Mutating an antibody Fv against a bacterial ArsR-type protein

We began with an antibody Fv whose heavy and light chains sat against a largely helical face of the target, a bacterial HTH arsR-type domain-containing protein. Every structure and binding effect here was computed, not measured.

Target: MEKYNQINREHTHSHSTPIEEYPIGEETLYNLAELFKVFGDPTRIRILYALSAQELCVQDIADTLSMTQSAISHQLRILKQMSLVKYRRDGKTVYYSLADDHVSTIMKQGLEHVCE

Starting design: VH: QVQLVQSGAEVKKPGSSVKVSCKASGYTFTSYSISWVRQAPGQGLEWMGRINPGSGSTNYAQKFQGRVTITADKSTSTAYMELSSLRSEDTAVYYCARLVLTVTLGLPMDYWGQGTTVTVSS VL: QSVLTQPPSASGTPGQRVTISCSGSSSKTKAFLINWYQQLPGTAPKLLIYDNNKRPRGVPDRFSGSKSGTSASLAISGLQSEDEADYYCAAWDFFINEIVFGGGIKLTVL

The predicted pose of the binder on its target:
Amino acid sequence: MEKYNQINREHTHSHSTPIEEYPIGEETLYNLAELFKVFGDPTRIRILYALSAQELCVQDIADTLSMTQSAISHQLRILKQMSLVKYRRDGKTVYYSLADDHVSTIMKQGLEHVCE
Amino acid sequence: QVQLVQSGAEVKKPGSSVKVSCKASGYTFTSYSISWVRQAPGQGLEWMGRINPGSGSTNYAQKFQGRVTITADKSTSTAYMELSSLRSEDTAVYYCARLVLTVTLGLPMDYWGQGTTVTVSS
Amino acid sequence: QSVLTQPPSASGTPGQRVTISCSGSSSKTKAFLINWYQQLPGTAPKLLIYDNNKRPRGVPDRFSGSKSGTSASLAISGLQSEDEADYYCAAWDFFINEIVFGGGIKLTVL
Repeated sequence: MEKYNQINREHTHSHSTPIEEYPIGEETLYNLAELFKVFGDPTRIRILYALSAQELCVQDIADTLSMTQSAISHQLRILKQMSLVKYRRDGKTVYYSLADDHVSTIMKQGLEHVCE
Repeated sequence: QVQLVQSGAEVKKPGSSVKVSCKASGYTFTSYSISWVRQAPGQGLEWMGRINPGSGSTNYAQKFQGRVTITADKSTSTAYMELSSLRSEDTAVYYCARLVLTVTLGLPMDYWGQGTTVTVSS
Repeated sequence: QSVLTQPPSASGTPGQRVTISCSGSSSKTKAFLINWYQQLPGTAPKLLIYDNNKRPRGVPDRFSGSKSGTSASLAISGLQSEDEADYYCAAWDFFINEIVFGGGIKLTVL
């Protein structure tokens, strides 16, 4: 059974446009799935929610969520690796906030859906 | 112990601006945000915006965006709210209030100033 | 229209238990943490309840809060004449990045 494709895609042995389009899309979808795996943790969602309202240091987040500072620091490192949070220094204290408006938008859409 | 003391009453003409001050004492000024809330005569409470004095970050209610400016002076522990292009419907009591930043996700306002009456009349 | 809605008034007699309501206008308000403020005549508001059901230091335990879905309630047991005030529910609205207030309810003690 021959595989369907556009004639100009040269599926036999070519690196023409049609074949390249499919591999690019799959890598992007994989990266999207990895991003949602990071969102898919109850503790990380609570951290992102707290940070959506205001910037907070590790101690403040830990106090708000009734968790240890070491546990919160671990979660913040995961969030930072995925560019979901950013930080700034003010003297000896490091304050965290959401990385950008995209993070807030994802949270809003997800919350709206689950509250339906 | 915690106190927020506001500037005195003001009478303003339409089209002018008003700047209300709120001096904080009894706590570390940069550890809490300051909100501004107004109340027209016989009406309910209306949130205008807030400032984090530590970072200088502000957030304004959409209704007041473009007319309100909230600032803070860390050296005097004083927050300010300036409302421009005043109209008669801006006649209200204006409150400052301390926003709790920790141990809560609800952003409650735990201490309030005494209020500043602003009257806009021609 | 309003994100949080309250009836305009309520009444009770000394010693009674009264319940003051606050209704969210949409399902998004399920995510809200409700704070309650008491405003005695001619005074600034005072925080009475925060995060749905927590009581600040100095607030008597006859004041209690609750929330179920989009509905929140403030209960006052052992009603006293000094409880005559306006009561506001409020929340940080994550979706618009604002603090929103209910319209307030005037409680009269007869």

With each chain numbered sequentially, heavy-chain Leu105 lay against target Tyr49, Ala50 and Thr64. Light-chain Phe94 and Phe95 covered the target helix bearing Lys108 and Leu111, and light-chain Lys28 formed a salt bridge with target Glu112.

Round 1. The predicted effect of heavy-chain T102L on binding was neutral. Leucine rested against target Asp60 as threonine had, so the larger, greasier side chain apparently found nothing more to bury. The starting design remained the running best.

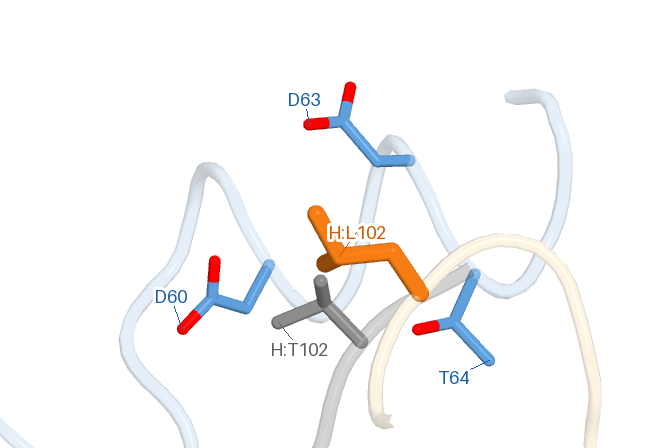
Heavy-chain T102L, with the old side chain gray, the new one orange, and target Asp60, Asp63 and Thr64 blue. These views use one predicted model apiece and draw its polar contacts as dashes; the discussion ignores those that don't recur across predictions.

Round 2. Once heavy-chain S55Q/light-chain F95D was introduced, the modelled interaction weakened. Heavy-chain Ser55 had only grazed target Glu55 and Arg88, whereas light-chain Phe95 had covered target Lys108, Leu111 and Glu112. The variant could not be placed reliably, but trading a ring for an acid beside that glutamate may have hurt.

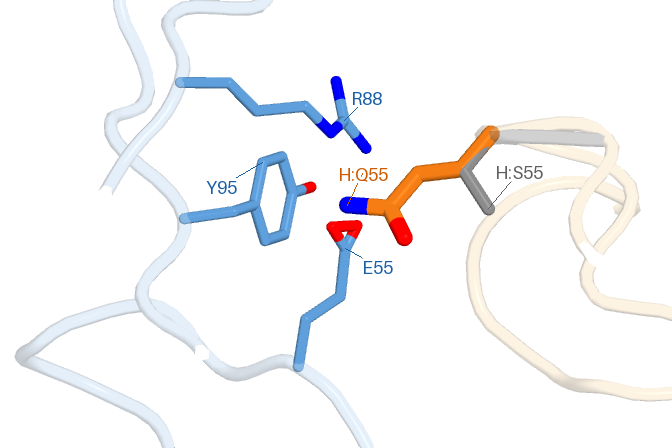
Heavy-chain S55Q, laid onto the earlier design's pose, near target Glu55, Arg88 and Tyr95.

Round 3. Heavy-chain T102Y/light-chain F95Q was tried; binding dropped, per the model. The old residues had touched target Asp60 and the Leu111 patch, respectively, and the new arrangement was uncertain. Losing the light-chain ring was again a plausible cause, though the tyrosine could have contributed.

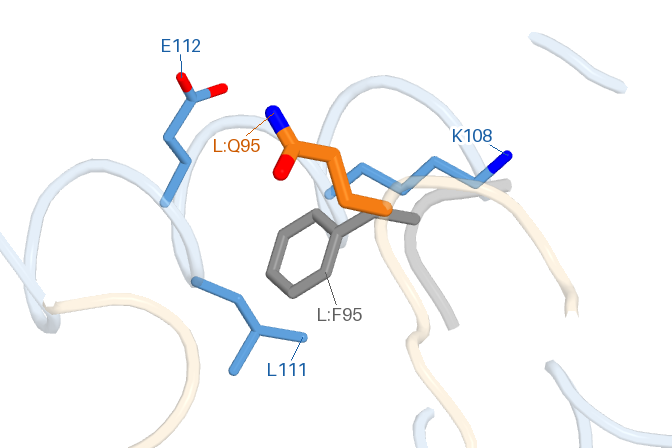
Light-chain F95Q beside target Lys108, Leu111 and Glu112.

Round 4. Predicted binding, given heavy-chain S33D/T102V, rose. Heavy-chain Ser33 had lacked a steady partner, while aspartate just reached target Gln54; valine, shaped much like threonine, kept the contact with target Asp60. These small differences did not clearly explain the gain. Both mutations were carried forward.

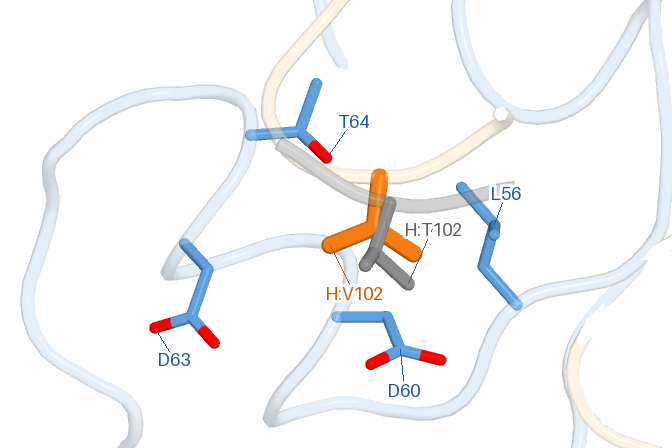
Heavy-chain T102V with target Leu56, Asp60, Asp63 and Thr64.

Round 5. In comparison to the running best, the binder carrying heavy-chain N52D/V102L showed a large loss of predicted affinity. Asparagine had hydrogen-bonded to target Glu55, and valine had leaned on target Asp60. No dependable structure emerged, but an aspartate facing that glutamate could have been repelled; the leucine's share was unknown.

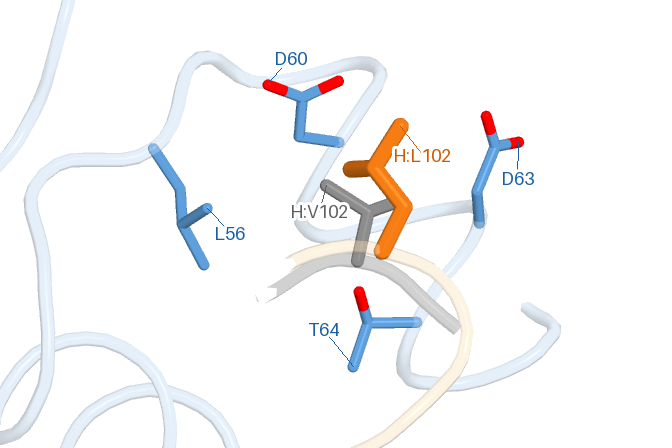
Heavy-chain V102L near target Leu56, Asp60, Asp63 and Thr64.

Round 6. The computed effect of heavy-chain V103A on binding was favorable. Both residues hydrogen-bonded to target Thr64 through their own backbone, so the contacts left the gain unexplained. Perhaps the smaller side chain let the loop settle more easily. Alanine joined the running best.

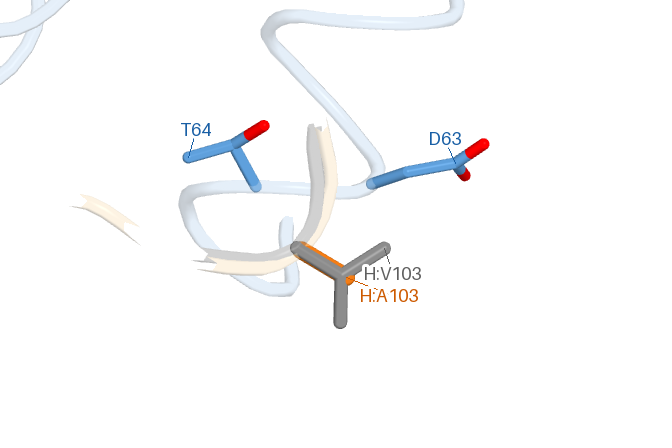
Heavy-chain V103A beside target Asp63 and Thr64.

Round 7. Once light-chain F94I was introduced, the predicted interaction persisted essentially unaltered. Phenylalanine had spanned target Tyr49, Ser52, Met107, Lys108 and Leu111; isoleucine reached only Tyr49 and Leu111. Light-chain Ala31 left target Leu111 but gained a backbone hydrogen bond to target Tyr49, possibly compensating. The mutation was not kept.

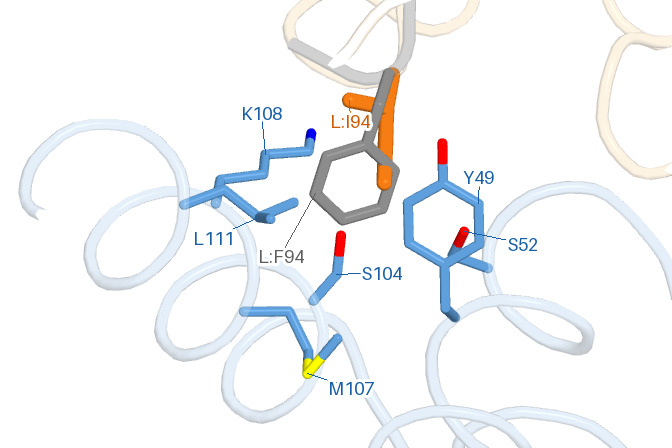
Light-chain F94I among target Tyr49, Ser52, Met107, Lys108 and Leu111.

Round 8. Heavy-chain L105E/light-chain K30L was tried; modelled binding dropped sharply. Leucine had nestled against target Tyr49, Ala50 and Thr64, and lysine had hydrogen-bonded to the backbone of target Cys115. The variant's placement was unresolved. Burying a charge in a largely nonpolar patch, losing the hydrogen bond, or both could have been responsible.

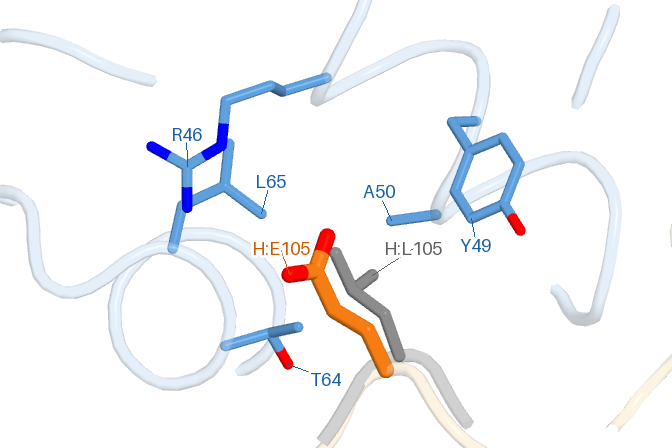
Heavy-chain L105E with target Arg46, Tyr49, Ala50, Thr64 and Leu65.

Round 9. Expected binding, given heavy-chain S55K, stayed about level. Where serine had brushed the surface, lysine formed a salt bridge with target Glu55, but it also approached the positive target Arg88, and light-chain Ala31 lost contact with target Leu111. These effects may have cancelled, and serine stayed.

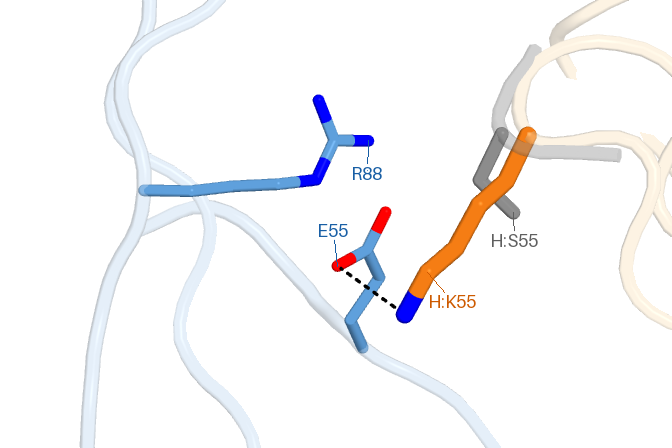
Heavy-chain S55K near target Glu55 and Arg88.

Round 10. Compared with the running best, the binder carrying heavy-chain V102L/light-chain L33Y showed a steep loss of computed affinity. Valine had touched target Asp60, while light-chain Leu33 had made no lasting target contact. The added bulk might have disturbed the loops, but without a trustworthy structure the cause remained open.

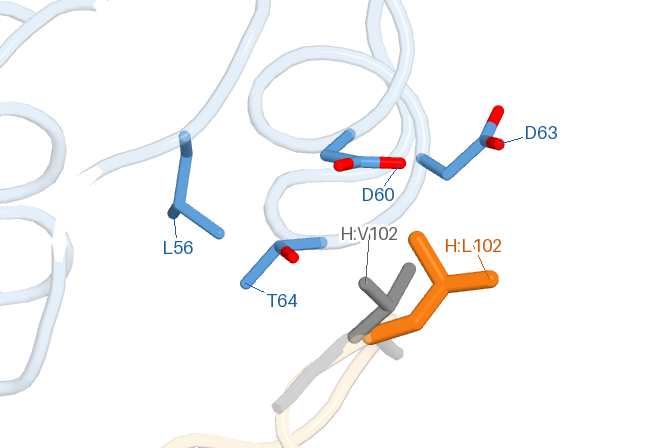
Heavy-chain V102L alongside target Leu56, Asp60, Asp63 and Thr64.

Round 11. The predicted effect of heavy-chain T104D/light-chain F95R on binding was strongly detrimental. Threonine had skimmed target Thr64, and phenylalanine had covered target Lys108, Leu111 and Glu112; the new contacts could not be assigned. Acidic, neutral and basic replacements of that ring had now all accompanied losses, suggesting a need for nonpolar packing, although none was tested alone.

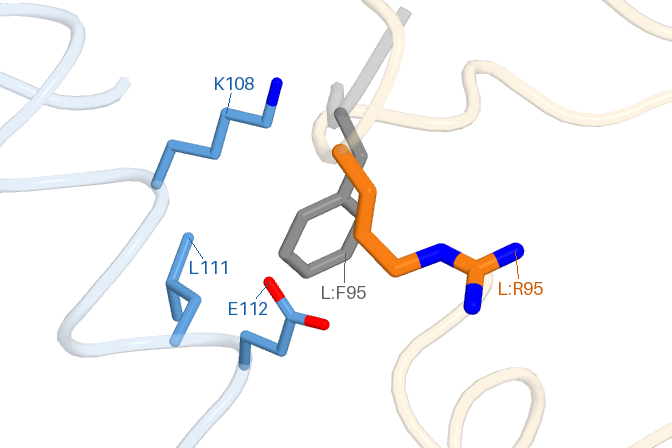
Light-chain F95R beside target Lys108, Leu111 and Glu112.

Round 12. Once heavy-chain N52S/light-chain F94S was introduced, the modelled interaction weakened. The heavy-chain serine gave up a marginal contact with target Glu55. The light-chain serine kept only target Tyr49 from the ring's broad footprint, and light-chain Ala31 slipped off target Leu111. Lost packing seemed the likelier cause, though the mutations were not separated.

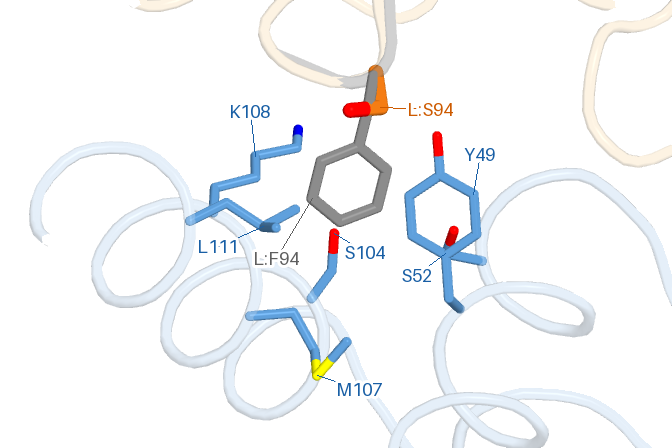
Light-chain F94S among target Tyr49, Ser52, Met107, Lys108 and Leu111.

Round 13. Heavy-chain F29R/L107Y was tried; binding rose greatly, per the model. Neither residue at heavy-chain position 29 engaged the target steadily. Tyrosine kept leucine's packing against target Ala53 and added a hydrogen bond to target Gln54, a pairing suited to a ring tipped with a hydroxyl. Elsewhere, heavy-chain Ser31 gained hydrogen bonds to target Asp60 and Asp63, while heavy-chain Arg50, Val102 and Ala103 lost their respective links to target Ala53, Asp60 and Thr64. The gain may have reflected this wider rearrangement, and both mutations were carried forward.

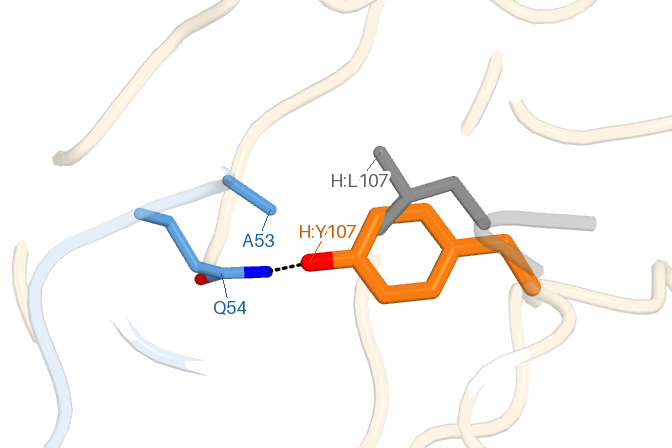
Heavy-chain L107Y with target Ala53 and Gln54.

Round 14. Predicted binding, given light-chain F94I on this new background, dropped. Isoleucine held target Tyr49 and Ser52 but let go of Met107, Lys108 and Leu111, and light-chain Phe95 lost its backbone hydrogen bond to target Lys108. Unlike in round 7, no new bond appeared, which may explain why the same mutation now carried a cost.

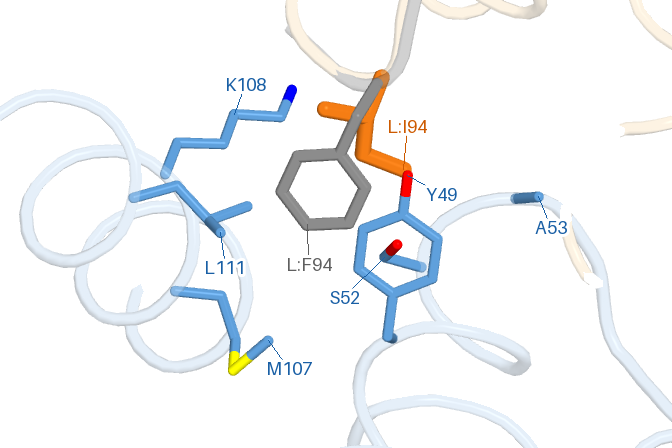
Light-chain F94I near target Tyr49, Ser52, Ala53, Met107, Lys108 and Leu111.

Round 15. In comparison to the running best, the binder carrying heavy-chain S57D/Y107F showed a large loss of predicted affinity. Aspartate lost serine's faint contact with target Gln54 and Glu55. Phenylalanine still met target Ala53 but lacked the hydroxyl for Gln54. Some earlier contacts returned, yet heavy-chain Ser31 and Asp33 shed hydrogen bonds. Either the missing hydroxyl or the added acid could have unsettled this polar network.

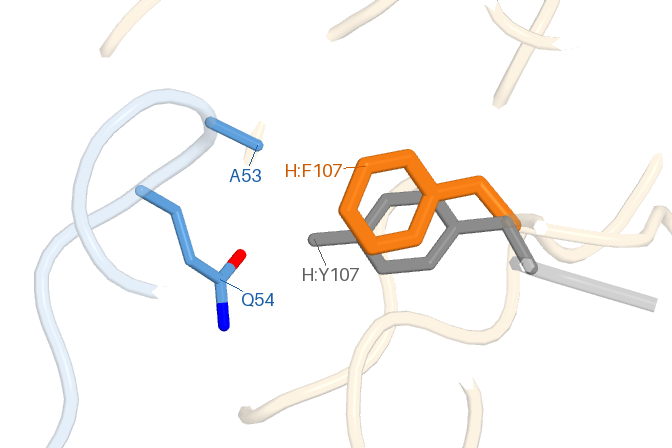
Heavy-chain Y107F with target Ala53 and Gln54.

The overall best design came from round 13 and carried heavy-chain F29R/S33D/T102V/V103A/L107Y with an unchanged light chain. Its interface was modelled confidently, and its predicted binding was far better than at the start.

Final design: VH: QVQLVQSGAEVKKPGSSVKVSCKASGYTRTSYDISWVRQAPGQGLEWMGRINPGSGSTNYAQKFQGRVTITADKSTSTAYMELSSLRSEDTAVYYCARLVLVATLGYPMDYWGQGTTVTVSS VL: QSVLTQPPSASGTPGQRVTISCSGSSSKTKAFLINWYQQLPGTAPKLLIYDNNKRPRGVPDRFSGSKSGTSASLAISGLQSEDEADYYCAAWDFFINEIVFGGGIKLTVL

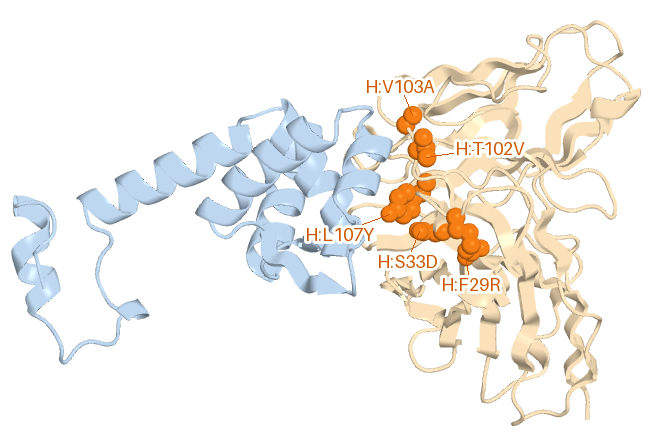
The whole final complex, with the target pale blue, the binder pale orange, and side chains differing from the start as orange spheres.

So what did this target want? Around its Tyr49 and Leu111, the predictions favored broad nonpolar cover: leucine at heavy-chain 105 and phenylalanines at light-chain 94 and 95. Around target Ala53 and Gln54, they favored packing combined with hydrogen bonding, supplied by heavy-chain Tyr107 with polar help from heavy-chain Asp33, Arg50 and Asn52. Near target Asp60 and Asp63, the favored design used small residues, heavy-chain Ser31 and Ala103, and only the alanine's benefit was shown by a lone mutation.

The predictions disfavored designs that put polar or charged side chains on the nonpolar anchors, or acids near target Glu55, although that evidence came from paired mutations. They gave no reward for extra bulk at heavy-chain 102, or for a salt bridge that brought a like charge close by.